The starting design is a 78-residue minibinder that lays its second and third helices against the calponin-homology domain of Transgelin-3 from Macaca fascicularis. All structures and outcomes here come from computation, not from measurements of affinity.

Target: ADLENKLVDWIILQCAEDIEHPPPGRAHFQKWLMDGTVLCKLINSLYPPGQEPIPKISESKMAFKQMEQISQFLKAAETYGVRTTDIFQTVDLWEGKDMAAVQRTLMALGSVA

Starting design: SASRIFRRYRRIAEEFIRRLEGLGRSEEEVREEFRGSFEYFLRESGGRDDEDAFERFVDWAEAFVARKEAEAERRRRQ

This is the structural model for those sequences.
């Protein structure tokens, strides 16, 4: 819970407050990240303008499109420097199967950023 | 073979779709979700492990259907 709040604060700060703050709690944290848009904005914010790894960020209600967008984030995070052992699986986030793994990836990204 | 794994997909997808009957869901939208999700897991496996991709799809589909059933139950209680 405390780590989640710190991660939320960091993500919003990193994205220059272009992203709305979620309500507190694990379920809200999962839902906030689950369509992949926040994550893609985050990884793009770490690149120089015009060199963003994810050129189009879409809002979609279709599950597979959300999973594809999460996968784009994960591949970009690994390219950026997150070790493969710290990369969560898409369903860890989308289905909420392992939110600790999601936190680990975000912590690792913050540490190499 | 690819043909065999897609026949298994079609068989199990129809079972899940039957569970969603009467819940106000467009069958066409559900079929698009299932096919897209199955193809997603196949791509994630890189073509190396069709059985693993199928098992991941089935797990995902169960969660997807269960969520839709829960949503419908909440609406009926309101």

On the binder's second helix, Glu32 rests on target Met62, and Glu33 hydrogen-bonds to the backbone of target Ala63 and Phe64. Further along, Tyr40 and Phe41 lie against the target, and Arg43 forms a salt bridge with target Glu68. From the third helix, Trp60 contacts target Ala63, Met67, Trp94 and Glu95. Each variant is compared with the parent sequence, the best design up to that point.

Arg67Met changes a third-helix residue that grazes target Met34 and Trp94. The variant is predicted to underperform the parent by far, with no reliable placement on the target. So light a contact hardly explains the loss, though arginine's charge or hydrogen-bonding capacity may matter.

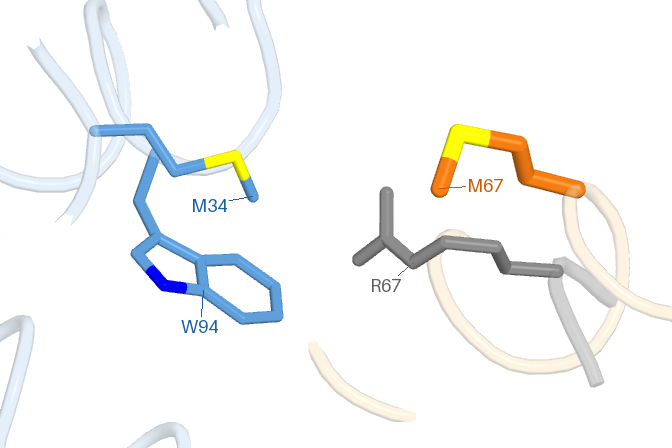
Arg67Met overlaid on the parent's pose near target Met34 and Trp94, with the old side chain gray, the new one orange and target residues blue. Dashes in these pictures mark polar contacts in a single prediction; the description keeps to bonds found in a majority of the models.

Tyr40Phe removes the hydroxyl from a ring that lies on target Met67 and Glu68 and hydrogen-bonds to Thr90. In the modelled complex, this variant binds more favorably and becomes the parent. Phe40 contacts target Met67, Glu68, Ser71 and Thr90, and binder Phe41 now reaches Met67 too. Closer nonpolar packing seems to be worth more than the hydrogen bond.

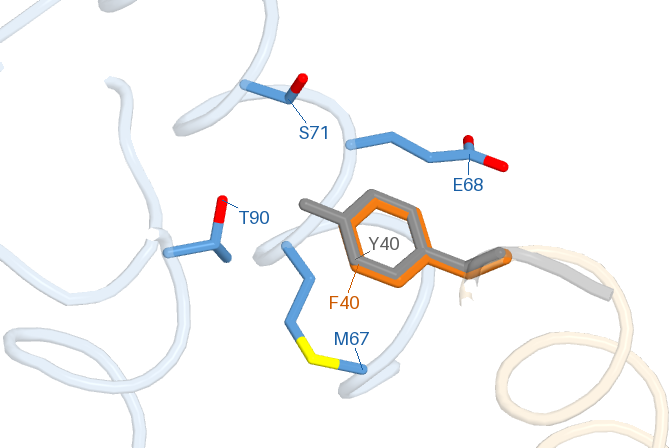
Tyr40Phe with target Met67, Glu68, Ser71 and Thr90.

Ala63Ser adds a hydroxyl to a third-helix residue that brushes target Glu95. The binder is expected to attach more firmly, and the swap is kept. The contact remains light, so the cause is unclear, although a hydroxyl is a reasonable neighbor for a carboxylate.

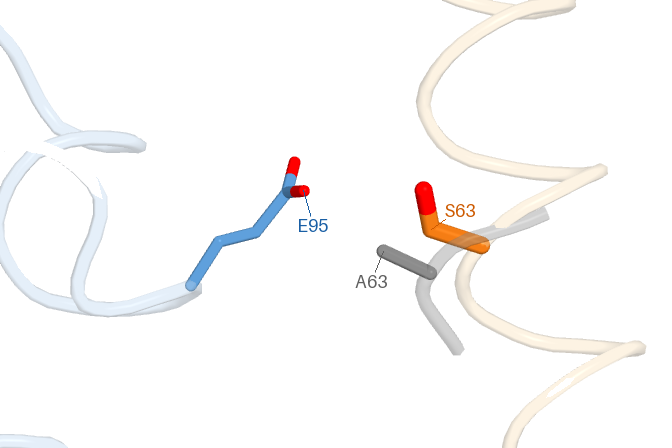
Ala63Ser beside target Glu95.

Glu44Val replaces a second-helix acid in marginal contact with target Ser71 and Thr90. The variant is predicted to perform worse than the parent. Valine only skims Ser71; a short, nonpolar branch probably offers little to this polar patch.

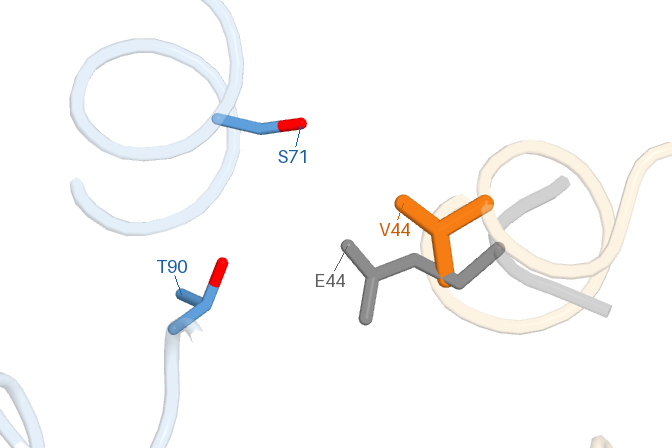
Glu44Val near target Ser71 and Thr90.

Phe40Thr+Glu44Tyr alters both that acid and the ring seated on target Met67, Glu68, Ser71 and Thr90. Computed binding is severely impaired, and no dependable pose emerges. Losing the ring's broad surface is a plausible cause, but a bulky tyrosine at 44 could also contribute.

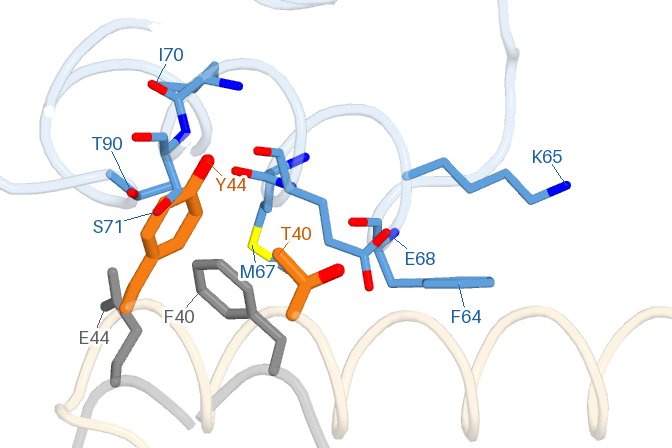
Phe40Thr+Glu44Tyr overlaid on the parent's pose, with target residues including Met67, Glu68, Ser71 and Thr90.

Arg25Val+Ser37Gly pairs a loop position lacking steady target contact with a second-helix serine that lightly touches target Phe64 and Met67. The modelled hold tightens, and both swaps are carried forward. Val25 makes no lasting contact, and Gly37 grazes the same two residues. Glycine may let the helix settle closer, but neither swap can be credited alone.

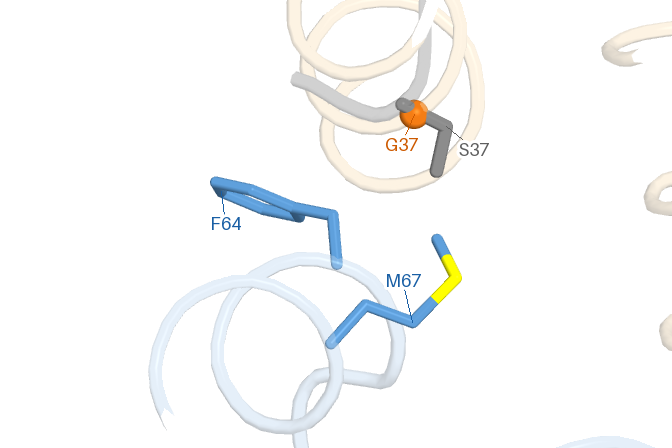
Ser37Gly with target Phe64 and Met67.

Glu33Ala truncates the side chain that lies against target Met62 and Ala63 and bonds to the backbone of Ala63 and Phe64. This binder is predicted to fall far short of the parent, and its position on the target is uncertain. A methyl group cannot accept those hydrogen bonds, which likely anchor the helix.

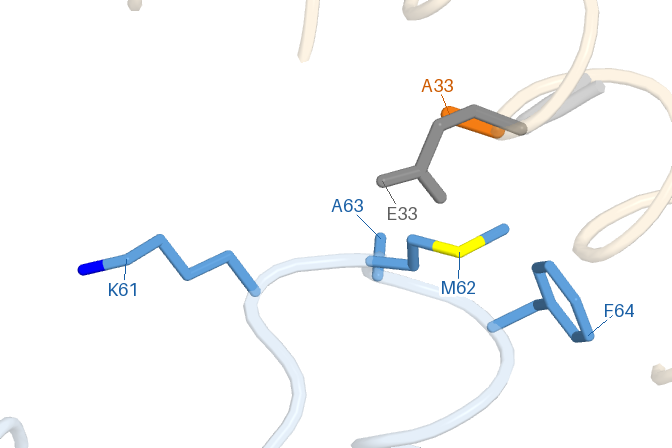
Glu33Ala beside target Lys61, Met62, Ala63 and Phe64.

Glu33Asn+Ala53Gly puts a shorter amide at that backbone-binding position and changes a third-helix alanine with no steady target contact. In the model, the variant binds far less favorably. Yet Asn33 keeps both backbone hydrogen bonds and packs against target Met62 and Phe64, while binder Trp60 and Arg67 gain contacts. The contacts therefore do not explain the result. Glutamate's charge or reach may be needed, or Gly53 may destabilize its helix.

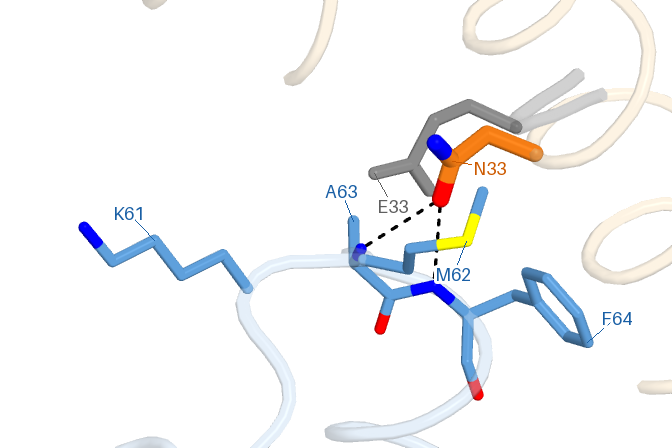
Glu33Asn beside target Lys61, Met62, Ala63 and Phe64.

Glu33Ile exchanges the same backbone-bonded glutamate for a branched hydrocarbon. Attachment is expected to be much weaker, and no convincing pose is found. Nonpolar bulk apparently cannot stand in for a carboxylate facing backbone amides.

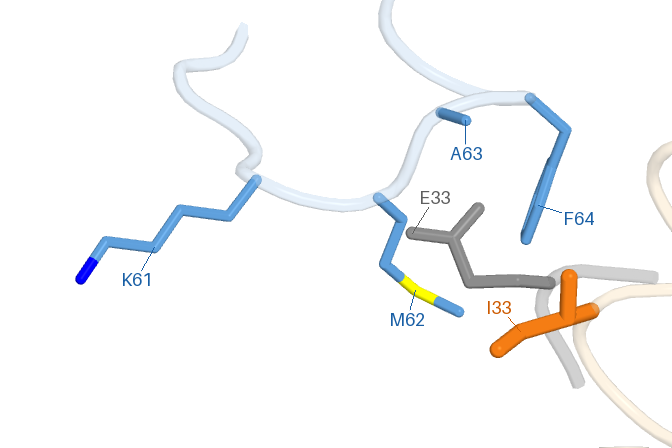
Glu33Ile with target Lys61 through Phe64.

Phe40His puts a smaller, polar ring in place of the one covering target Met67, Glu68, Ser71 and Thr90. The variant is computed to perform far worse than the parent and has no trustworthy pose. Histidine costs more to remove from water, which may suit it poorly to packing against methionine.

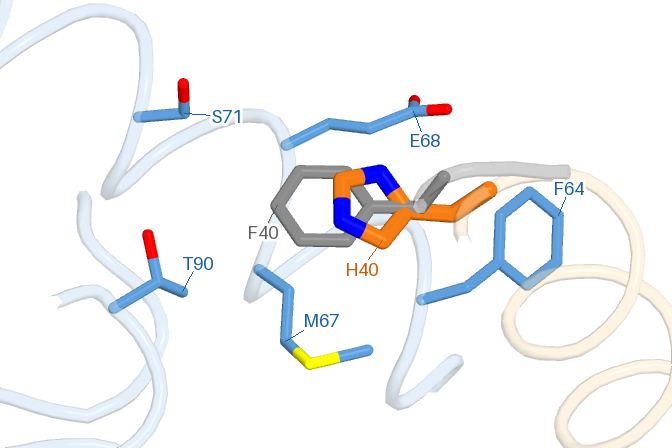
Phe40His overlaid on the parent's pose, with target Phe64, Met67, Glu68, Ser71 and Thr90.

Glu33Tyr places an aromatic ring where glutamate meets the backbone of target Ala63 and Phe64. Predicted binding is greatly impaired, with no settled placement. Tyrosine can hydrogen-bond, but like alanine, asparagine and isoleucine it lacks glutamate's charge and shape.

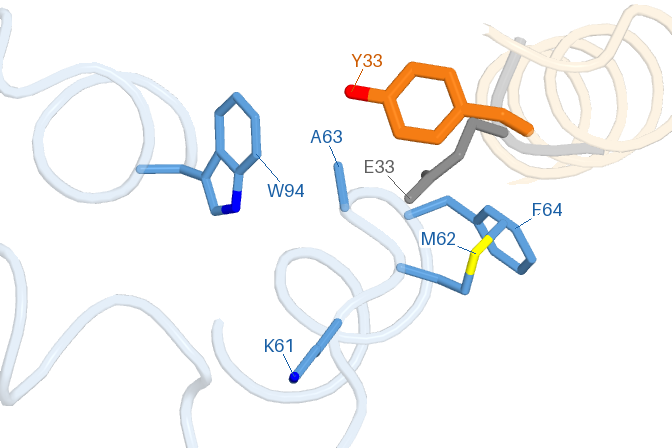
Glu33Tyr with target Lys61 through Phe64 and Trp94.

Glu32His+Trp60Ala changes two packing residues: in the parent, Glu32 lies on target Met62 and Phe64, and Trp60 on Met67 and Trp94. The computed hold is far looser, and the binder cannot be placed with confidence. Removing the large indole probably leaves a gap, though the histidine's share is unknown.

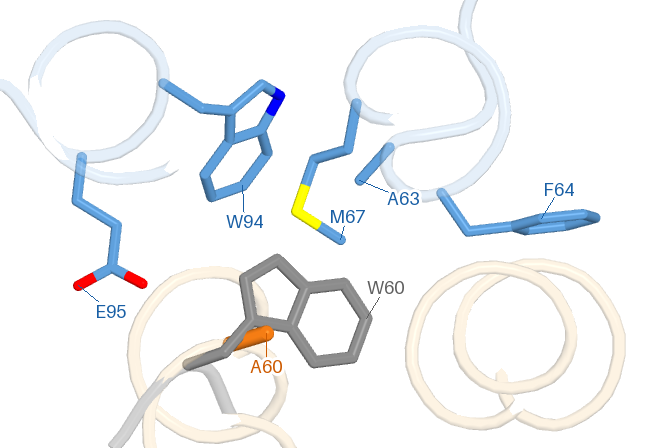
Trp60Ala overlaid on the parent's pose, with target Ala63, Phe64, Met67, Trp94 and Glu95.

Glu21Lys+Phe34Leu alters a loop residue and a second-helix residue, neither in steady contact with the target. This binder is predicted to outbind the parent and takes its place. The new side chains make no stable target contact either, but binder Arg67 gains hydrogen bonds to the backbone of target Trp94 and Glu95. The effect is presumably indirect, perhaps a shift in helix packing, and could stem from either swap.

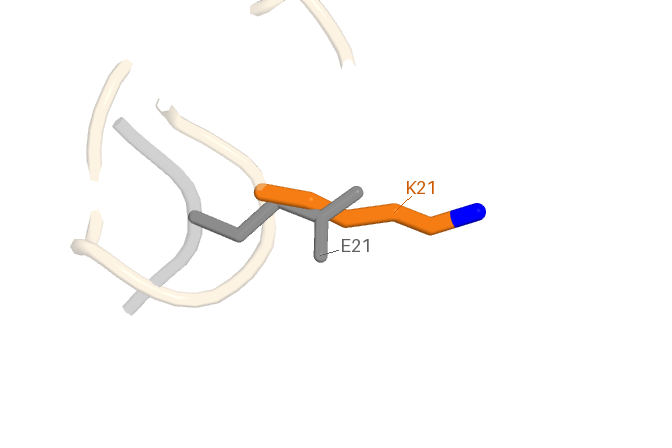
Glu21Lys, with no target residue near enough to be drawn.

Phe41Met+Glu44Gln replaces a ring resting on target Met67 and Val91, along with an acid that now hydrogen-bonds to target Ser71 and pairs with Lys75. The modelled variant binds less favorably. Met41 only brushes the ring's former partners, and Gln44 keeps the hydrogen bond but loses the salt bridge. Either loss could be responsible.

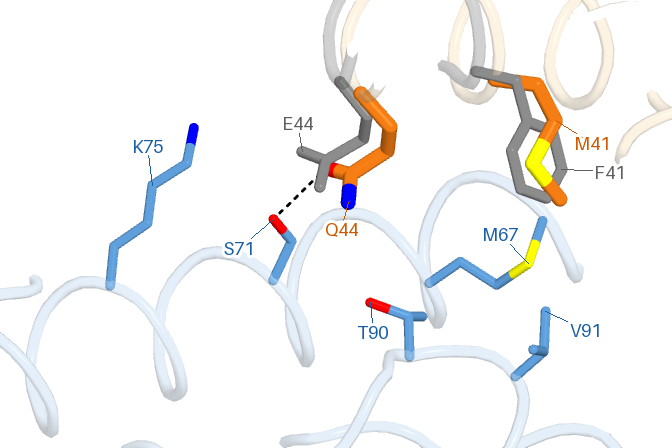
Phe41Met+Glu44Gln with target Met67, Ser71, Lys75, Thr90 and Val91.

Phe40His, applied to the parent that carries Lys21 and Leu34, again replaces the ring on target Met67, Glu68, Ser71 and Thr90. The binder is expected to attach less firmly, though the drop is smaller than before. His40 hydrogen-bonds to target Glu68 and Thr90, while binder Glu44 trades Ser71 and Lys75 for Thr90. As with tyrosine, hydrogen bonding here appears to be no substitute for phenylalanine's packing.

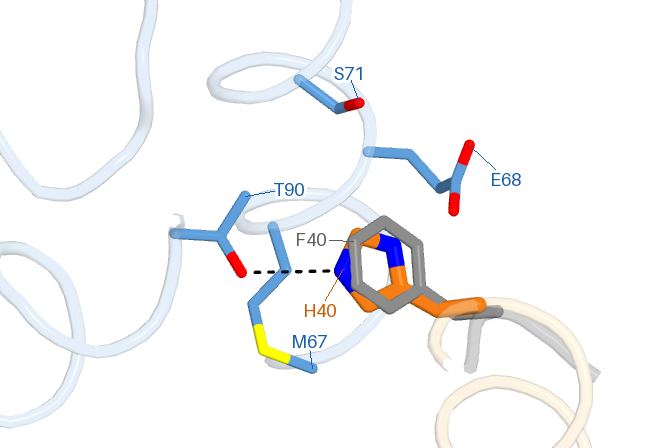
Phe40His with target Met67, Glu68, Ser71 and Thr90.

Gly36Asn adds a side chain where the second helix just touches target Phe64. Predicted performance is far worse than the parent's. Asn36 packs on that ring and binder Arg67 gains contact with target Met34, but Glu44 loses its salt bridge to target Lys75, and Arg67 its bond to the Glu95 backbone. The added bulk may push the binder out of position.

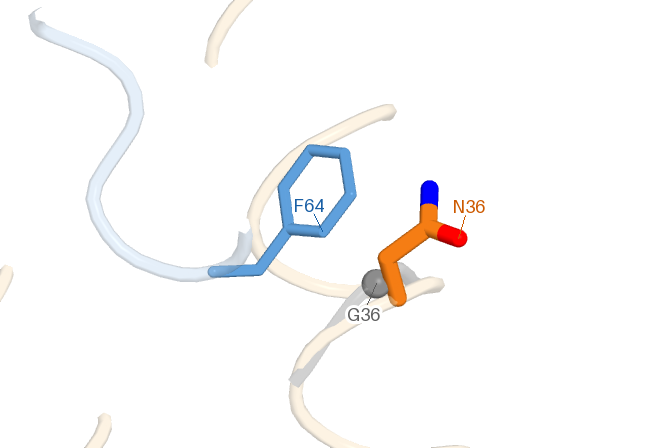
Gly36Asn against target Phe64.

The best design overall carries Glu21Lys+Arg25Val+Phe34Leu+Ser37Gly+Tyr40Phe+Ala63Ser. It is predicted to bind far better than the starting design, with a confidently modelled interface in which Ser63 now hydrogen-bonds to target Glu95.

Final design: SASRIFRRYRRIAEEFIRRLKGLGVSEEEVREELRGGFEFFLRESGGRDDEDAFERFVDWAESFVARKEAEAERRRRQ

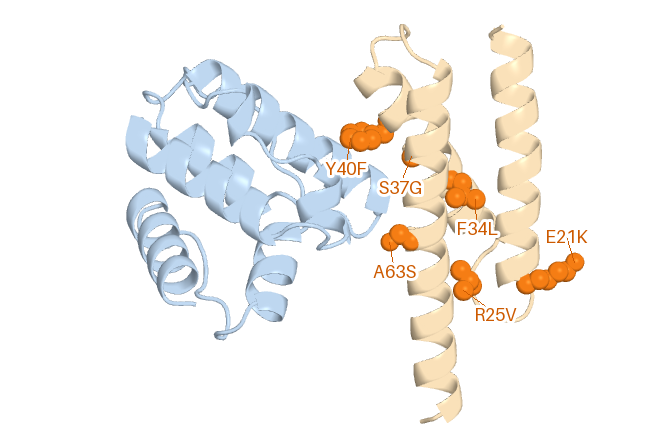
The whole final complex, with the target pale blue, the binder pale orange and the side chains that differ from the start as orange spheres.

For this target, the predictions favor an aromatic center with polar anchors around it. Binder Phe40, Phe41 and Trp60 surround target Met67 and extend to Thr90, Val91 and Trp94. Phenylalanine is preferred over more polar rings at 40, while the evidence for 41 and 60 comes only from paired swaps. The anchors are glutamate at 33 for the backbone of target Ala63 and Phe64, arginine at 67 for that of Trp94 and Glu95, glutamate at 44 for Ser71 and Lys75, and serine at 63 for Glu95. Binder Arg43 pairs with target Glu68 but is never varied.

Beside target Phe64, the predictions favor glycine at binder position 36 and, less certainly, at 37. They argue against replacing the charged anchors with neutral residues, shrinking the aromatic side chains, or accepting a new local contact at the expense of established ones elsewhere.